# Mutating a nanobody against a DtxR family regulator

An arginine projected from a helix of the target into a cluster of acidic and polar binder side chains. Beside it lay a hydrophobic patch and an exposed strand edge. The target was a Thermoactinomycetaceae DtxR family transcriptional regulator (Mn-dependent transcriptional regulator/ferrous iron transport protein A), possibly just one domain of it.

Target sequence: MSECRVGTKGRIKNVQLKESYRNRVMDLGLTPGTEIEVVRKALLGDPIVIRFRGYQMGFRRSDVKGIQIETGN

Starting nanobody: QVKLQESGGGLVQPGGSLRLSCASSVPISSFDNLGWYRQAPGKQRELVAGIFGGHFIVYADSVKGRFTISRDDAKNTVFLQMNSLTTEDTAVYYCNADTVRRGRRTDYWGQGTQVTVSS

All structures were modelled, so every binding effect is a prediction rather than a measurement. Numbering runs sequentially along each chain, not by an antibody scheme.

The arginine, target R24, initially met binder Y37, N96, D98 and D107, while the binder's CDR2 backbone paired with target Q56 and G58. Each mutant was built on, and compared with, the best design so far, called the template.

## 1. D98E and D107N

The complex bearing D98E and D107N was predicted to be tighter than the starting one, and this mutant became the template. In CDR3, the longer E98 kept the salt bridge to target R24, while N107 replaced its salt bridge to that arginine with a hydrogen bond. Binder R105 also gained contact with target N23. Neither mutation could be credited alone.

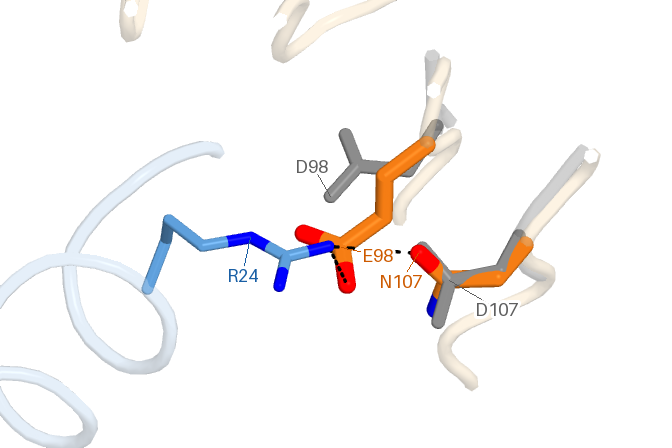
D98E and D107N beside target R24, with old side chains in gray, new ones in orange and the target in blue. Only one of the repeated predictions is pictured each time, with dashes for its possible hydrogen bonds; the description keeps to bonds found in a majority of the models.

## 2. V100Y

Under V100Y, the modelled interaction was essentially unaffected, and the template stayed. The CDR3 tyrosine lay against target E19 and S20, as valine had, and added a hydrogen bond to E19. Backbone hydrogen bonds from binder G103 to target E19 and binder L47 to target Y55 disappeared, perhaps cancelling the gain.

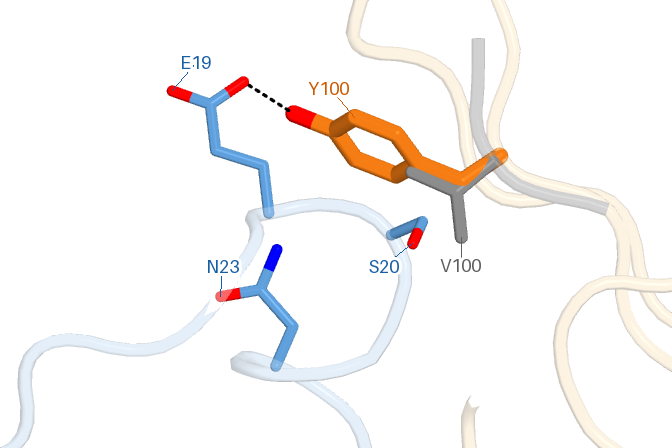
V100Y with target E19, S20 and N23.

## 3. E98Q

The E98Q mutant was predicted to bind worse and was dropped. Glutamine still touched and hydrogen-bonded to target R24, but could not form glutamate's salt bridge. Because the two side chains are nearly the same size, the missing charge was the likely cause.

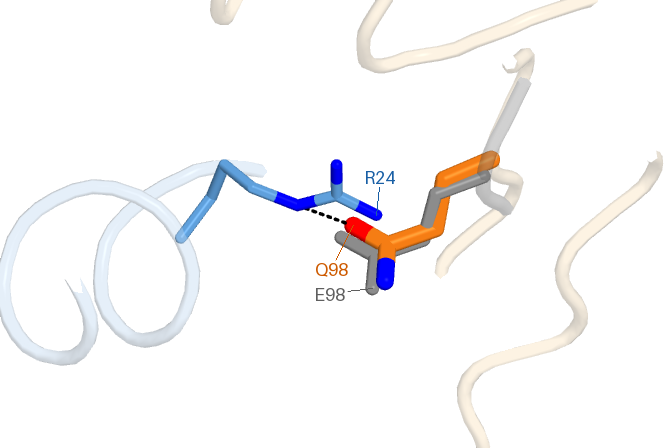
E98Q beside target R24.

## 4. Y59R

With Y59R, the computed complex was about as tight as with the template, which was retained. This CDR2 position held target Q56 through a backbone-to-backbone hydrogen bond before and after. Such a bond needs no particular side chain, which may explain the tolerance.

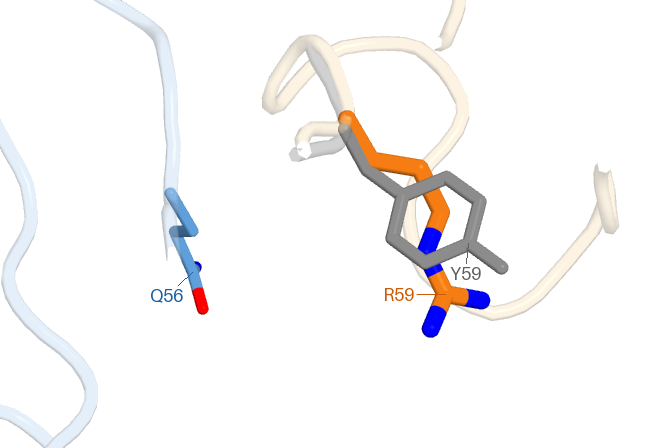
Y59R beside target Q56.

## 5. F52L

Under F52L, interaction was predicted to be favoured, and the mutation was carried forward. In CDR2, phenylalanine had rested against target R24 and L28. Leucine touched R24 and M57 instead, while binder V58 picked up the contact with target L28. A smaller, nonaromatic side chain probably let this hydrophobic patch fit together more comfortably.

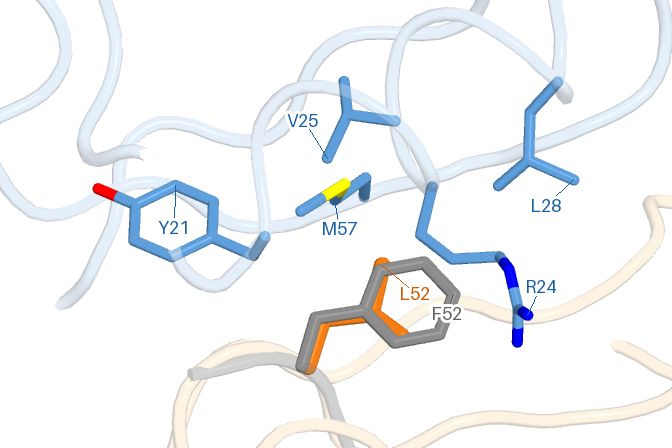
F52L among target Y21, R24, V25, L28 and M57.

## 6. D32Y and G53N

The mutant with D32Y and G53N was expected to bind worse and was set aside. In CDR1, Y32 kept the contact with target S20. In CDR2, glycine had only grazed target S20 and Y21, whereas N53 hydrogen-bonded to the former and leaned on the latter. However, binder V58 lost target L28, so the added bulk may have disturbed packing nearby.

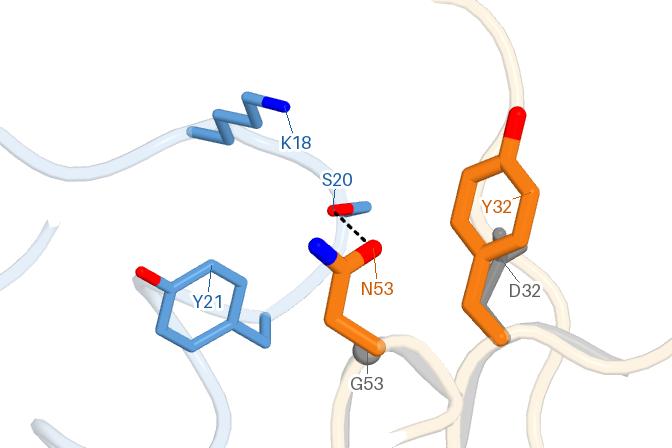
D32Y and G53N with target K18, S20 and Y21.

## 7. N33S and Y59K

The complex carrying N33S and Y59K was modelled as looser, so the template stood. N33 in CDR1 had hydrogen-bonded to the backbone of target S20 and touched Y21, but the shorter serine scarcely reached either. Binder K59 preserved the backbone bond to target Q56. The visible loss was at position 33, though this pair could not establish the cause.

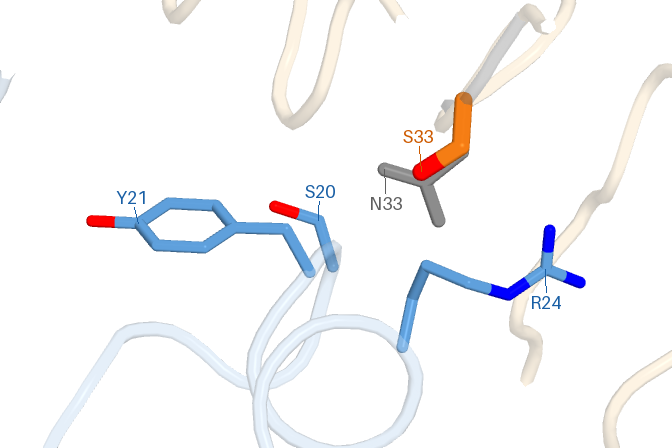
N33S with target S20, Y21 and R24.

## 8. D32L and E98D

Under D32L and E98D, the computed interaction was strongly disfavoured, and neither was kept. Binder L32 still touched target S20, and D98 still formed a salt bridge with target R24. Elsewhere, binder N33 lost its hold on target S20 and Y21, and binder L47 its backbone bond to target Y55. Either the shorter acid or the new hydrophobic residue might have shifted the fit.

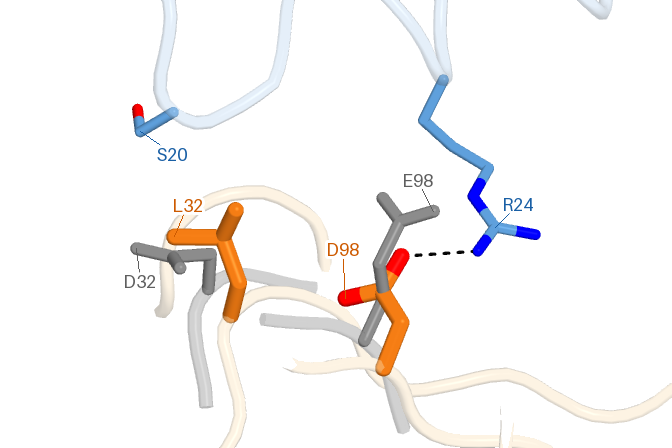
D32L and E98D with target S20 and R24.

## 9. F56W and R105W

The mutant combining F56W and R105W was predicted to bind far worse and was discarded. F56 in CDR2 had contacted target Y21, M57, F59 and D63, while R105 in CDR3 had touched target N23 and formed a salt bridge with D27. The mutant could not be placed reliably, leaving crowding by tryptophan and loss of charge as conjectures.

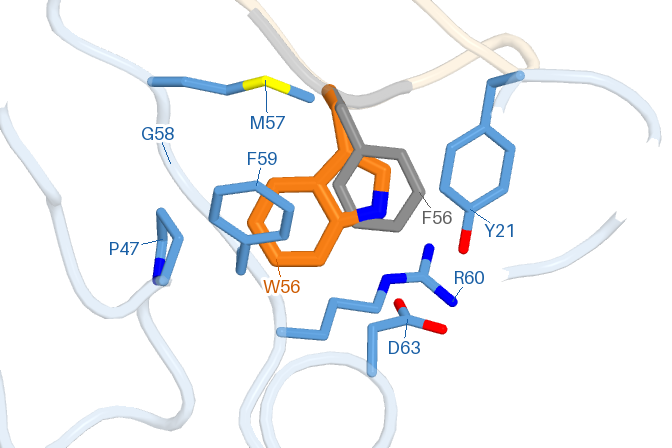
F56W, laid onto the template's pose, with target Y21, M57, F59 and D63 among its neighbours.

## 10. F56P and N107D

The complex bearing F56P and N107D was predicted to be about as tight, leaving the template unchanged. Proline kept contact with target Y21 and M57 but gave up F59 and D63. Binder D107 regained its salt bridge to target R24, while binder N96 lost its hydrogen bond there. Both mutations may have been neutral, or their effects may have cancelled.

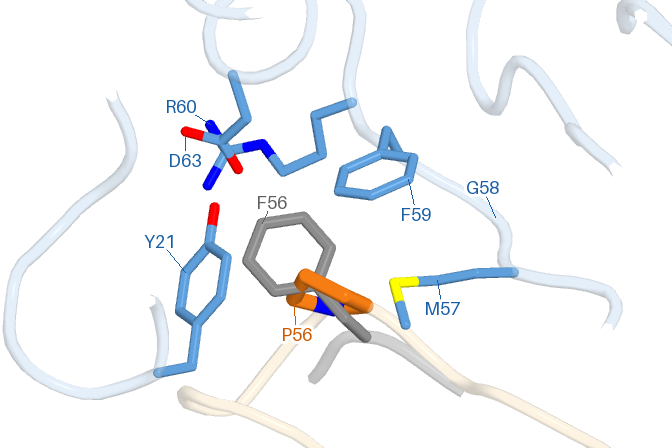
F56P near target Y21, M57, F59 and D63.

## 11. N33M and V58F

Under N33M and V58F, interaction was expected to be heavily disfavoured, and the pair was rejected. Binder N33 had bonded to the backbone of target S20, and V58 in CDR2 had nestled against target L28, Y55 and M57. No trustworthy arrangement emerged for the mutant. Methionine lacks asparagine's amide and phenylalanine may have been too large, but either could have been responsible.

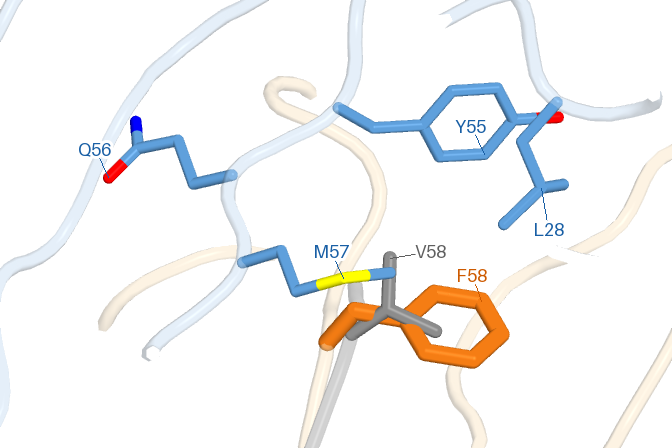
V58F with target L28, Y55, Q56 and M57.

## 12. V58S

The V58S mutant was computed to bind far worse, so valine stayed. Serine retained contact with target M57 but lost L28 and Y55, and binder L47 lost its backbone bond to target Y55. New contacts elsewhere did not compensate. This single mutation suggested that the patch needed a nonpolar side chain to cover it.

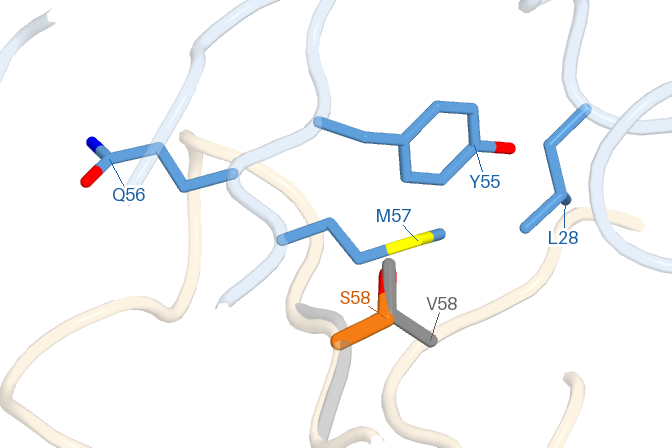
V58S facing target L28, Y55, Q56 and M57.

## 13. F56N

With F56N, the modelled complex was tighter, and this mutant became the template. Asparagine kept contact with target Y21 and M57 but released F59 and D63, while binder L52 gained target Y21. The contacts did not clearly explain the gain, although a small polar group may suit the surroundings of acidic target D63 better than an aromatic ring.

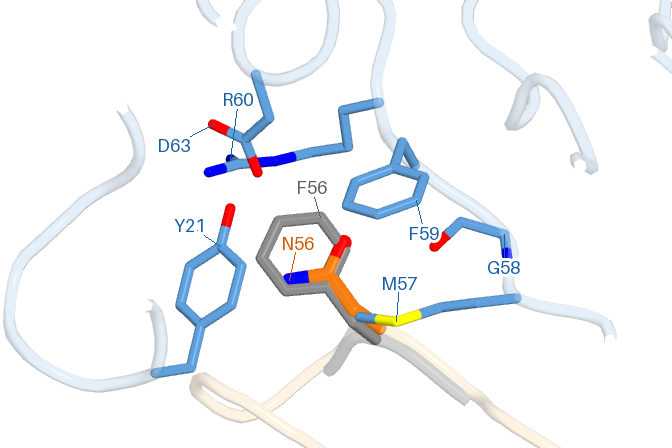
F56N near target Y21, M57, F59, R60 and D63.

## 14. N33S

Under N33S alone, the predicted interaction was little affected, and the template was kept. Serine again gave up the bond to target S20 and close contact with Y21, while binder H55 gained a hydrogen bond to target D63. The setback in mutant 7 may therefore have depended on Y59K or on the earlier template.

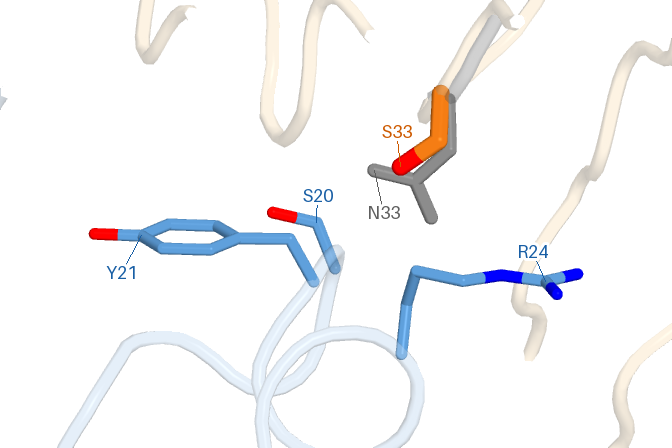
N33S beside target S20, Y21 and R24.

## 15. L52M

The L52M mutant was expected to bind about as well, so leucine remained. Methionine kept the contacts with target Y21, R24 and M57 and also reached V25. The extra reach brought no evident benefit, suggesting that either nonaromatic hydrophobic side chain filled the space adequately.

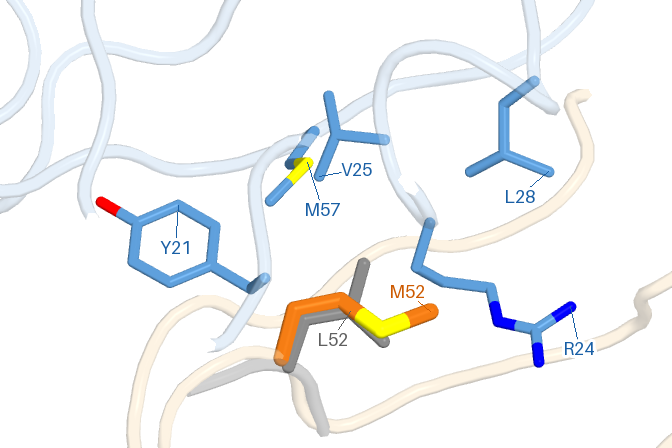
L52M among target Y21, R24, V25, L28 and M57.

## 16. D32Y and R105M

The complex bearing D32Y and R105M was predicted to be far looser, and the template stood. Binder D32 had touched target S20, and methionine could not reproduce the salt bridge from binder R105 to target D27. That loss was a plausible cause, but the mutations came together and the mutant's placement was too uncertain to interpret.

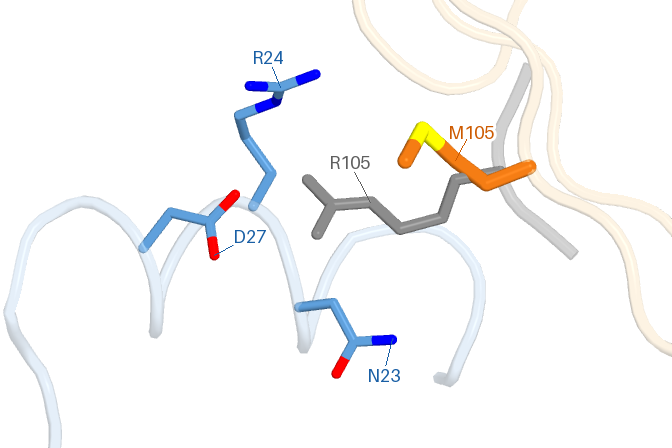
R105M, laid onto the template's pose, with target N23, R24 and D27.

## The final design and what the target wants

The best design was mutant 13, carrying F52L, F56N, D98E and D107N. It was predicted to bind far better than the starting nanobody, with a confidently modelled interface.

Final sequence: QVKLQESGGGLVQPGGSLRLSCASSVPISSFDNLGWYRQAPGKQRELVAGILGGHNIVYADSVKGRFTISRDDAKNTVFLQMNSLTTEDTAVYYCNAETVRRGRRTNYWGQGTQVTVSS

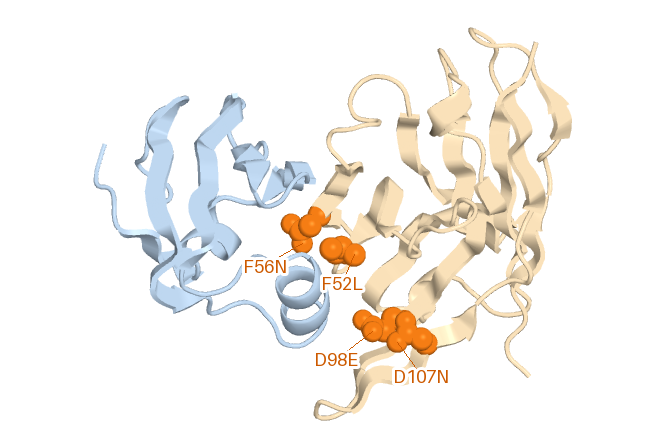
The whole final complex, with the target in pale blue, the binder in pale orange and the mutated side chains as orange spheres.

The predictions favoured meeting target R24 with a glutamate at binder position 98, supported by hydrogen bonds from Y37 and N107. Over the hydrophobic patch around target L28, Y55 and M57, they favoured valine at binder position 58 and leucine or methionine at 52. At binder position 56, small polar asparagine was preferred to phenylalanine. Binder residues 57, 59 and 61 held the target's strand edge and adjoining loop through their backbones, and position 59 accepted tyrosine or arginine.

The clearest things to avoid were removing the charge at binder position 98 and putting a small polar residue at 58. Replacing binder D32 or R105, or enlarging 56 or 58, also accompanied poorer predictions, though only in double mutants. Extra contacts, as with V100Y and L52M, were not enough by themselves to improve predicted binding.